The target is the bacterial ATP-dependent Clp protease adapter protein ClpS.

Target sequence: MQTKKSSQTKIKIKDFKPNLFKVLLLNDDVTTMDFVVMILINVFNKNQDEAINLMLKIHELGSAVCGIYTKDIAQTKQMEVINLAKKFGFPLKCILKEE

Starting antibody Fv, with heavy and light chains each numbered sequentially: VH: EVQLVESGGGLVQPGGSLRLSCAASGFFIFIFRMNWVRQAPGKGLEWVGEIRIGHAGSTTHYAESVKGRFTISRDDSKNSLYLQMNSLKTEDTAVYYCARQSEYSHIIQNKRDLEFPWGQGTTVTVSS VL: DIVMTQTPLSLSVTPGQPASISCKSSQSLLNSYGRTYLNWVLQKPGQSPQRLIYEVSNRDSGVPDRFSGSGSGTDFTLKISRVEAEDVGVYYCMQTLGPLTFGQGTKLEIK

Here is the predicted structure of the unmutated complex.
Amino acid sequence: MQTKKSSQTKIKIKDFKPNLFKVLLLNDDVTTMDFVVMILINVFNKNQDEAINLMLKIHELGSAVCGIYTKDIAQTKQMEVINLAKKFGFPLKCILKEE
Amino acid sequence: EVQLVESGGGLVQPGGSLRLSCAASGFFIFIFRMNWVRQAPGKGLEWVGEIRIGHAGSTTHYAESVKGRFTISRDDSKNSLYLQMNSLKTEDTAVYYCARQSEYSHIIQNKRDLEFPWGQGTTVTVSS
Amino acid sequence: DIVMTQTPLSLSVTPGQPASISCKSSQSLLNSYGRTYLNWVLQKPGQSPQRLIYEVSNRDSGVPDRFSGSGSGTDFTLKISRVEAEDVGVYYCMQTLGPLTFGQGTKLEIK
Repeated sequence: MQTKKSSQTKIKIKDFKPNLFKVLLLNDDVTTMDFVVMILINVFNKNQDEAINLMLKIHELGSAVCGIYTKDIAQTKQMEVINLAKKFGFPLKCILKEE
Repeated sequence: EVQLVESGGGLVQPGGSLRLSCAASGFFIFIFRMNWVRQAPGKGLEWVGEIRIGHAGSTTHYAESVKGRFTISRDDSKNSLYLQMNSLKTEDTAVYYCARQSEYSHIIQNKRDLEFPWGQGTTVTVSS
Repeated sequence: DIVMTQTPLSLSVTPGQPASISCKSSQSLLNSYGRTYLNWVLQKPGQSPQRLIYEVSNRDSGVPDRFSGSGSGTDFTLKISRVEAEDVGVYYCMQTLGPLTFGQGTKLEIK
């Protein structure tokens, strides 16, 4: 007969909100406009107008939030950006920030 | 890398119609202002018209000499620019170029985005 | 429309000598952000046009440093410090503040 470790844990009664993460693209002086727009359309599912507006915001403000997702999805989006930027030889940076 | 290729030129009679195409590669055509520029034999460069960025509400402008006869359009899925020429006149005889122009030069500093590439041109001859 | 006026309309230059082309616009090419939209375009014989200089003085990629642009407001100059055989062609000033307009062109030849 196996004895399982018994534990008495505090039940966390706080309001459970999903942990959401902002995915941001950072401006740089090498990455081209059309590459940023391609990322915004293909990775972040923006339409053309949204992608152009976000690309301009990244340039003007230094960064912009491209989407808000659960942690696993946000990490997947980040990795997709990193892999595409590496493939095309751009230094485009993509960071996550907890909301 | 960035390339513009015009096609569709040829010989046409006065009053006829012709459609020119400009296929773009190495960039998304919809994020740039696109221009048609022509050059009559032995003459200088003359602007024909432009199409501004935007897939839903593109805005076109034309030189007075072609207004009402020429129409510029864009097919973003084919990454191509078009010039529909109707009611052609002998004075429309020219080499027609497409050219890319940045809309955001006041914001964007990347030299590749600020480039102004031209196609090789396509020849239109309007003759009886 | 912004009228662009070039002088001279023709130049014949001994190789190795300088050349200078003037362009005047009918109105200032300065925009509200402090940028001046004057460009220089070269069309070599049998070729399509190619931009050499944008925003008065910035050379495009691959343009030799013997080409320089200057000016402000309505008065602009393109200089070639030492003309070479490959520089032959027609030079246009072009404004991009509004719908494109071009000067008449300056034909550069080697004598």

All the structures and effects described here are computational predictions, assessed at the binding interface rather than measured.

## Heavy Phe32Tyr

Heavy Phe32Tyr, applied to the starting binder, yields a variant predicted to bind ClpS more tightly. In CDR-H1, the phenylalanine rests against target Met33. Tyrosine keeps that contact, also meets target Asp34 and forms a hydrogen bond to it. The likely benefit is that the ring still covers the methionine while its new hydroxyl gives the neighboring carboxylate a partner. Elsewhere, heavy Asp76 reaches target Gln48, and heavy Tyr104 leaves target Ile52. This variant becomes the running best.

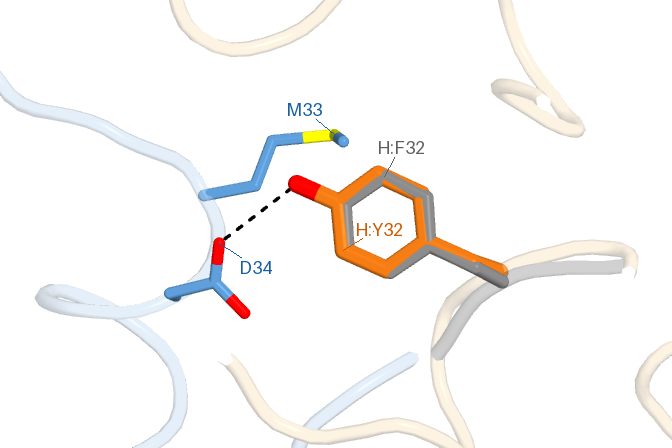
Heavy Phe32Tyr beside target Met33 and Asp34, with the old side chain in gray, the new one in orange and target residues in blue. Here and below, any dashes link polar atoms that lie close in one sampled model; the text follows the consensus of the predictions, so the two can differ.

## Heavy Arg112Asn

I'd call heavy Arg112Asn a loser for predicted binding, by a wide margin. The CDR-H3 arginine lies against target Thr32, whereas asparagine instead hydrogen-bonds to the backbone of target Val30. The pose shifts: heavy Phe28 loses target Val37, and heavy Phe30 and Ile31 lose target Ile52, although heavy Tyr104 regains it. The new hydrogen bond apparently cannot pay for the lost packing. The running best keeps arginine.

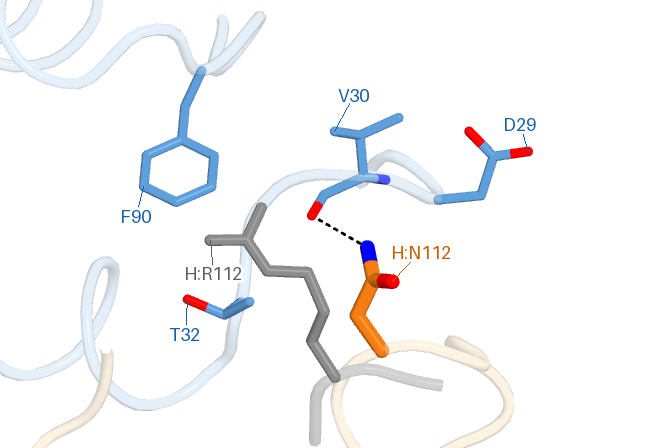
Heavy Arg112Asn with target Asp29, Val30, Thr32 and Phe90.

## Heavy Asp113Ile

Should the binder carry heavy Asp113Ile, its affinity is expected to fall steeply. This CDR-H3 aspartate sits against target Thr32 and Met33 and hydrogen-bonds to the Met33 backbone, despite the nearby like charge of target Asp34. With isoleucine, the complex cannot be modelled reliably. A hydrocarbon side chain removes the repulsion but cannot accept a hydrogen bond, and the bond plausibly matters more. The substitution is dropped.

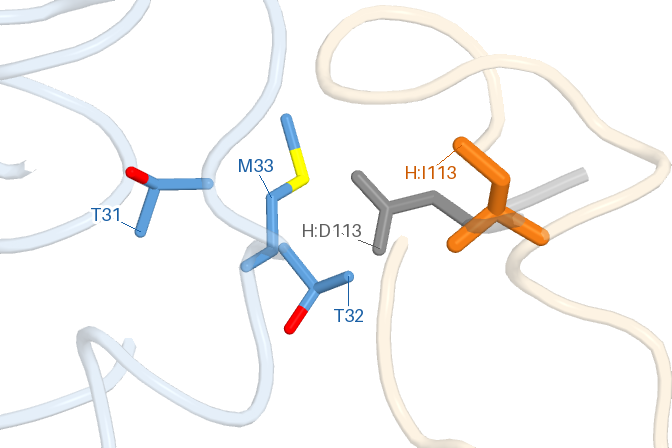
Heavy Asp113Ile with target Thr31, Thr32 and Met33.

## Heavy Phe28His and Asp113Ser

Due to heavy Phe28His and Asp113Ser together, the predicted interaction is severely undermined. In the running best, heavy Phe28 covers target Val37 and Met38 while its backbone hydrogen-bonds to target Asp34. The variant has no trustworthy pose to compare. Histidine is less hydrophobic than phenylalanine, and serine may be too short to replace aspartate at the target Met33 backbone. Either could be responsible, and neither is kept.

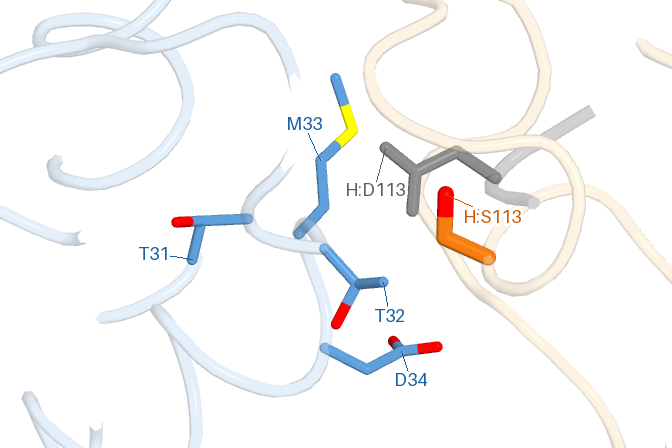
Heavy Asp113Ser with target Thr31, Thr32, Met33 and Asp34.

## Heavy Asn110Gln

On a quick pass, heavy Asn110Gln seems to hurt computed binding badly. The CDR-H3 asparagine hydrogen-bonds to the backbone of target Asp29 and Val30, in a loop. Glutamine offers the same amide one methylene farther out, yet no dependable pose emerges. Hydrogen bonds are sensitive to distance and angle, so the extra length probably misplaces the amide. Asparagine stays.

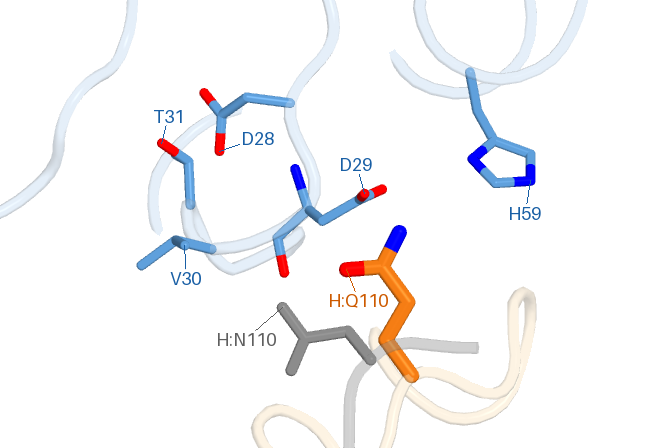
Heavy Asn110Gln with target Asp28, Asp29, Val30, Thr31 and His59.

## Heavy Phe27Lys and Ile108Trp

Here heavy Phe27Lys and Ile108Trp are examined. Predicted binding is greatly diminished by the pair. Heavy Phe27 only grazes target Asp34, while heavy Ile108 fits against target Met33 and His59. The variant cannot be placed on the target with confidence. Tryptophan may be too bulky for the isoleucine's space, or lysine may unsettle CDR-H1 by replacing an aromatic ring. The effects cannot be separated, and the running best stands.

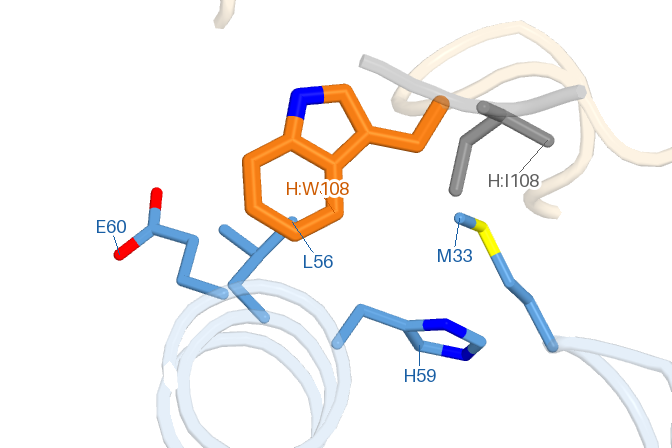
Heavy Ile108Trp with target Met33, Leu56, His59 and Glu60.

## Heavy Phe27Lys and Arg112Trp

Heavy Phe27Lys and Arg112Trp, applied together, yield a far looser binder in the prediction. The original residues supply a glancing contact with target Asp34 and packing against target Thr32, respectively, and the new pose is too uncertain to interpret. A rigid indole may not fit where the flexible arginine does. However, this pair shares Phe27Lys with the previous one, so the lysine could contribute to both losses. Neither substitution is carried forward.

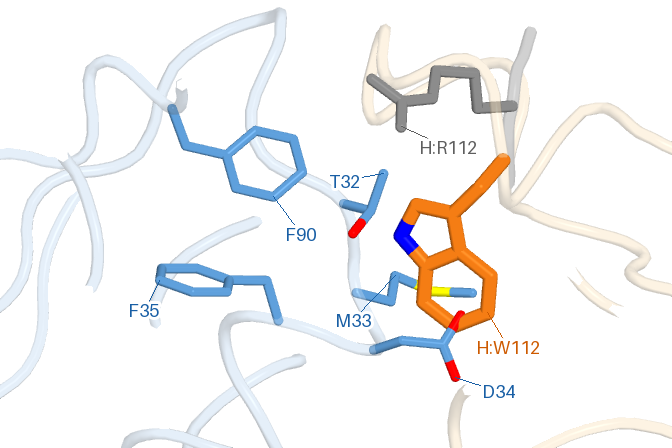
Heavy Arg112Trp, laid onto the earlier design's pose, with target Thr32, Met33, Asp34, Phe35 and Phe90.

## Heavy Asp113Met

I'd call heavy Asp113Met a major loser for modelled binding. The aspartate's contacts with target Thr32 and Met33 give way to a complex with no reliable arrangement. Methionine is unbranched and flexible, so isoleucine's branching is unlikely to be the whole problem at this position. Both lack the carboxylate, which points again to the hydrogen bond with the target backbone. Aspartate is retained.

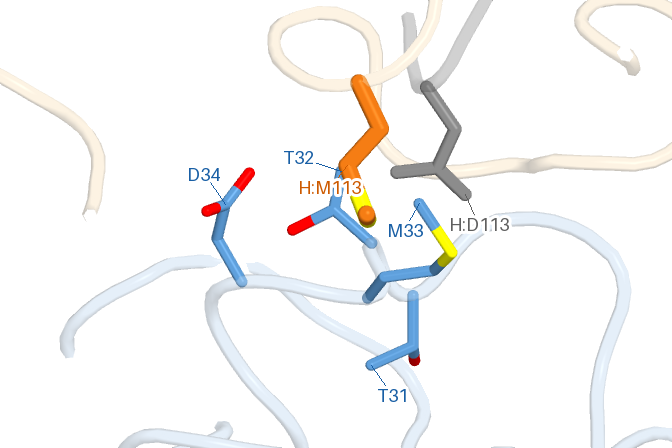
Heavy Asp113Met, laid onto the earlier design's pose, with target Thr31, Thr32, Met33 and Asp34.

## Heavy Gly54Lys and Gln109Arg

Should the binder carry heavy Gly54Lys and Gln109Arg, its affinity is predicted to rise. The CDR-H2 glycine just brushes target Asp49, the CDR-H3 glutamine has no consistent target contact, and neither replacement holds one. The changes appear elsewhere. Heavy His55 gains packing with target Ile52 and a hydrogen bond to target Asn53, and heavy Tyr104 also reaches Ile52. Meanwhile, heavy Phe28 leaves target Val37, heavy Asp76 leaves target Gln48, and heavy Ile107 loses its backbone hydrogen bond to target His59.

The pair may reposition the loops, and added positive charge may suit a site with several acidic residues. Neither substitution can be credited alone, and both enter the running best.

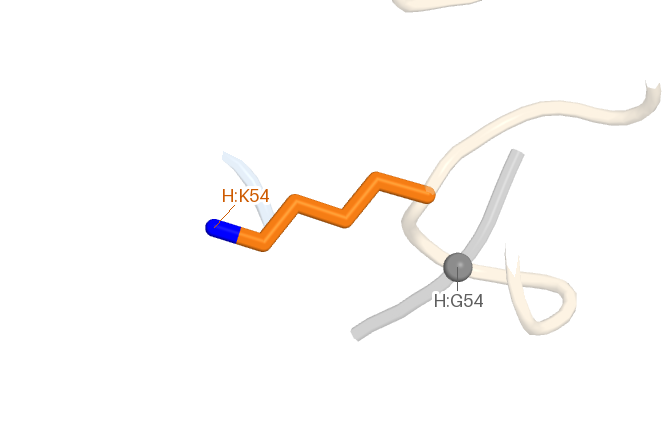
Heavy Gly54Lys, with no target residue close enough to be drawn.

## Heavy Phe28His and Arg112Gln

Due to heavy Phe28His and Arg112Gln, the modelled interaction is probably undermined. Heavy Phe28 lies against target Asp34 and Met38 and makes a backbone hydrogen bond to Asp34, but histidine only skims that aspartate. Glutamine preserves the arginine's contact with target Thr32, which the shorter asparagine does not. The contacts suggest that any cost arises at heavy position 28, although the pair cannot establish this. The running best is unchanged.

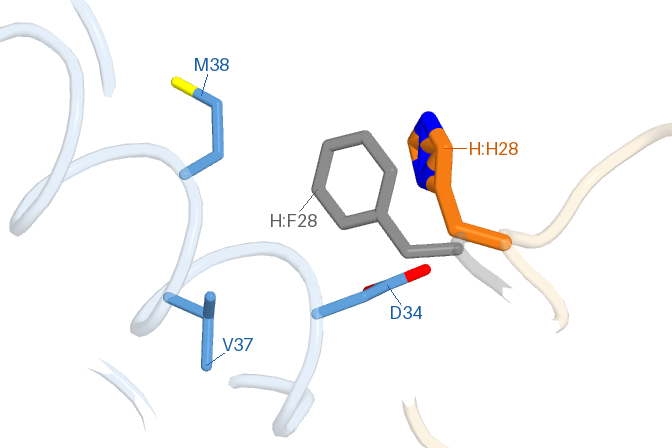
Heavy Phe28His with target Asp34, Val37 and Met38.

## Heavy Tyr104Phe

At a glance, heavy Tyr104Phe seems neutral for predicted binding. The CDR-H3 tyrosine leans on target Ile52 and Leu56, and phenylalanine keeps both while adding target Met55. Heavy His55 gains a hydrogen bond to target Asp49, while heavy Asn110 loses one to the backbone of target Thr31. On this hydrophobic patch, the ring appears to matter and the hydroxyl to be dispensable. The running best keeps tyrosine.

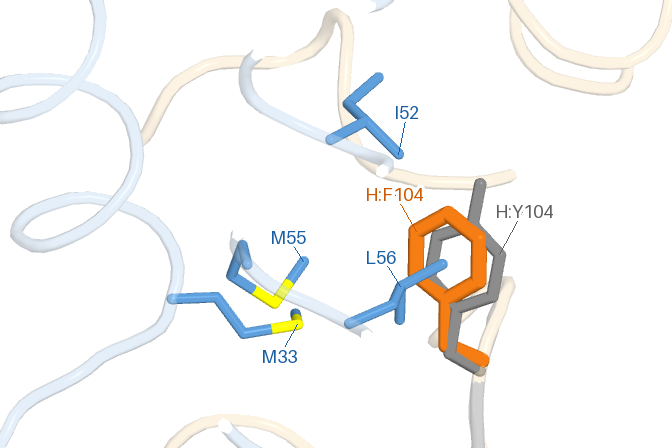
Heavy Tyr104Phe with target Met33, Ile52, Met55 and Leu56.

## Heavy Ile29Phe

Here heavy Ile29Phe is examined. Computed binding to the target is enhanced by it. Neither side chain at this CDR-H1 position makes a lasting target contact, so direct contacts do not explain the gain. Elsewhere, heavy Ile108 picks up target Met55, heavy Tyr104 loses target Ile52, and heavy Asn110 loses its hydrogen bond to the target Thr31 backbone. The larger ring might alter packing within the antibody and so adjust its loops. This variant becomes the running best.

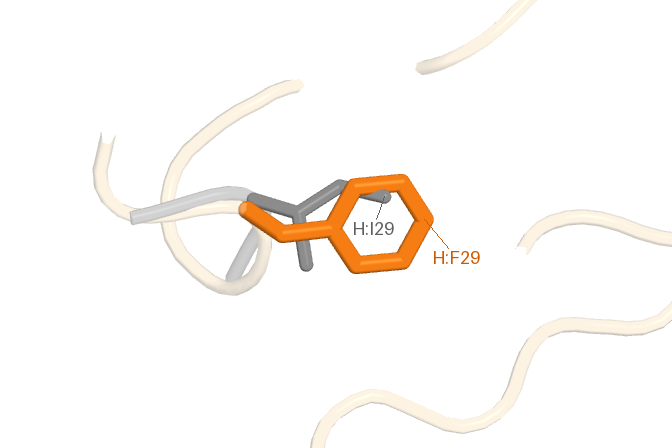
Heavy Ile29Phe, with no target residue near enough to be shown.

## Heavy Asp113Leu

Heavy Asp113Leu, applied to the running best, yields a binder expected to be much looser. Leucine resembles aspartate in shape, but it holds neither the packing with target Thr32 and Met33 nor the backbone hydrogen bond. The binder moves: heavy Ile107, Ile108 and Arg112 lose target Leu56, Met55 and Thr32, respectively, while heavy Phe30 gains target Ile41. This suggests that the carboxylate helps anchor much of CDR-H3. Leucine is not kept.

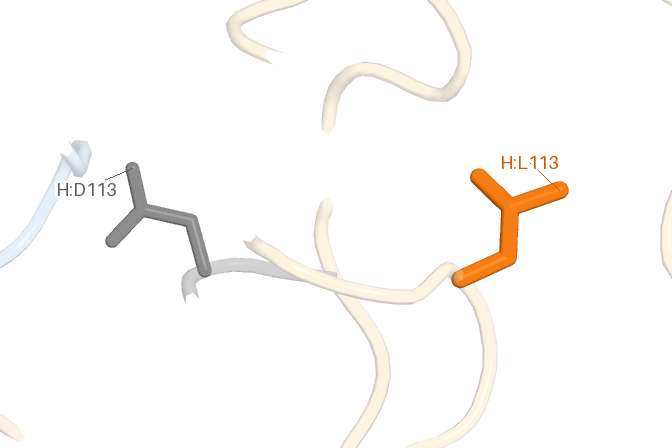
Heavy Asp113Leu, with the old binder laid onto the new pose and no target residue close enough to be drawn.

## Heavy His55Tyr

I'd call heavy His55Tyr a big loser for predicted binding. Histidine touches target Asp49 and Ile52 and hydrogen-bonds to target Asn53. Tyrosine keeps all of this and adds packing with Asn53, so the local contacts do not explain the loss. Farther away, heavy Ile107 loses target Leu56 and heavy Ile108 loses target Met55, while heavy Phe30 gains target Ile41. The longer side chain may ease CDR-H3 away from the target helix. Histidine stays.

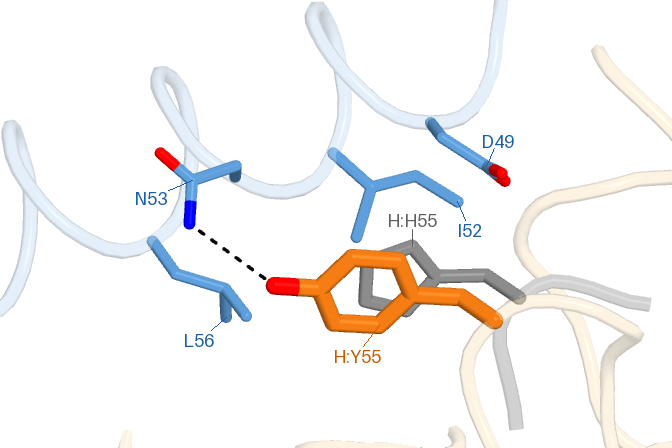
Heavy His55Tyr with target Asp49, Ile52, Asn53 and Leu56.

## Heavy Tyr32Lys and His55Phe

Should the binder carry heavy Tyr32Lys and His55Phe, its computed affinity falls sharply. Lysine forms a salt bridge with target Asp34 but gives up the tyrosine's packing against target Met33 and Asp34. Phenylalanine touches target Asp49, Ile52 and Asn53 but cannot make the histidine's hydrogen bond. As the pose shifts, heavy Phe28 loses its hold on target Asp34, heavy Ile107 leaves target Leu56, and heavy Phe30 reaches target Ile41. The salt bridge apparently fails to offset these losses, though the blame cannot be divided. Neither substitution is kept.

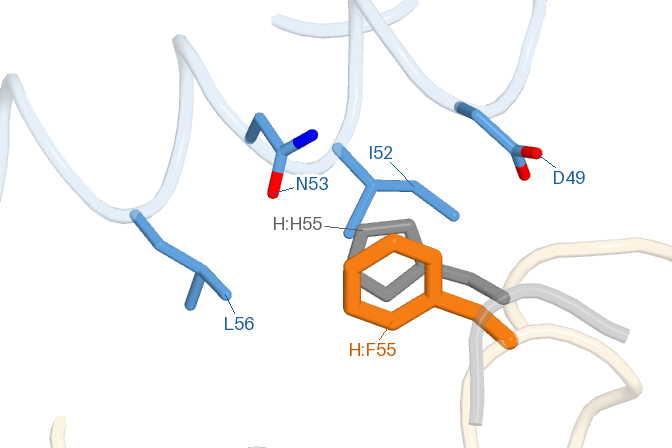
Heavy His55Phe with target Asp49, Ile52, Asn53 and Leu56.

## The resulting design

The overall best carries heavy Ile29Phe, Phe32Tyr, Gly54Lys and Gln109Arg, with the light chain unchanged. It is predicted to bind far better than the start, and its interface is modelled with confidence.

Final sequence: VH: EVQLVESGGGLVQPGGSLRLSCAASGFFFFIYRMNWVRQAPGKGLEWVGEIRIKHAGSTTHYAESVKGRFTISRDDSKNSLYLQMNSLKTEDTAVYYCARQSEYSHIIRNKRDLEFPWGQGTTVTVSS VL: DIVMTQTPLSLSVTPGQPASISCKSSQSLLNSYGRTYLNWVLQKPGQSPQRLIYEVSNRDSGVPDRFSGSGSGTDFTLKISRVEAEDVGVYYCMQTLGPLTFGQGTKLEIK

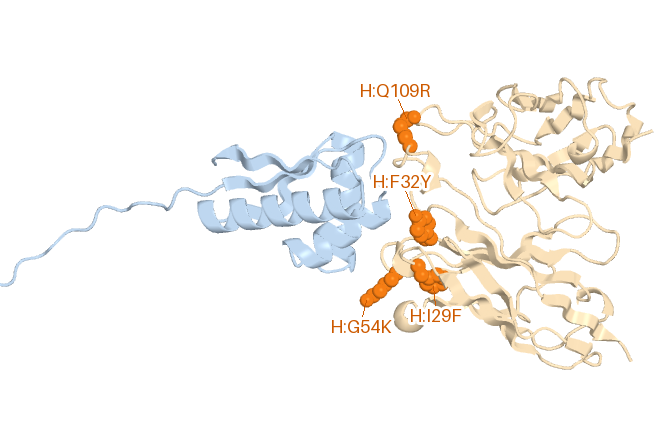
The whole final complex, with the target in pale blue, the binder in pale orange and side chains that differ from the start as orange spheres.

## What ClpS asks of a binder

The predictions favor a heavy-chain interface that combines hydrophobic packing on the target's helices with precisely placed polar groups. Heavy Phe28, Phe30 and Ile31 together cover target Met33, Val37, Met38 and Ile52, while heavy Ile107 and Ile108 meet the helix from target Met55 to Glu60. Heavy position 104 accepts tyrosine or phenylalanine. Heavy position 32 does best with tyrosine, which both packs and hydrogen-bonds to target Asp34, and heavy position 55 with the compact, polar ring of histidine.

Along target Asp29 to Met33, the predictions favor heavy Asn110 and Asp113 as short hydrogen-bonding partners for the backbone, with the long heavy Arg112 against target Thr32. Away from direct contact, they favor heavy Phe29 and the pairing of heavy Lys54 with Arg109.

They argue against hydrophobic residues at heavy 113, a longer amide at heavy 110, a short one at heavy 112 and larger rings at heavy 55. They also warn against gaining a hydrogen bond or salt bridge at the expense of the surrounding packing.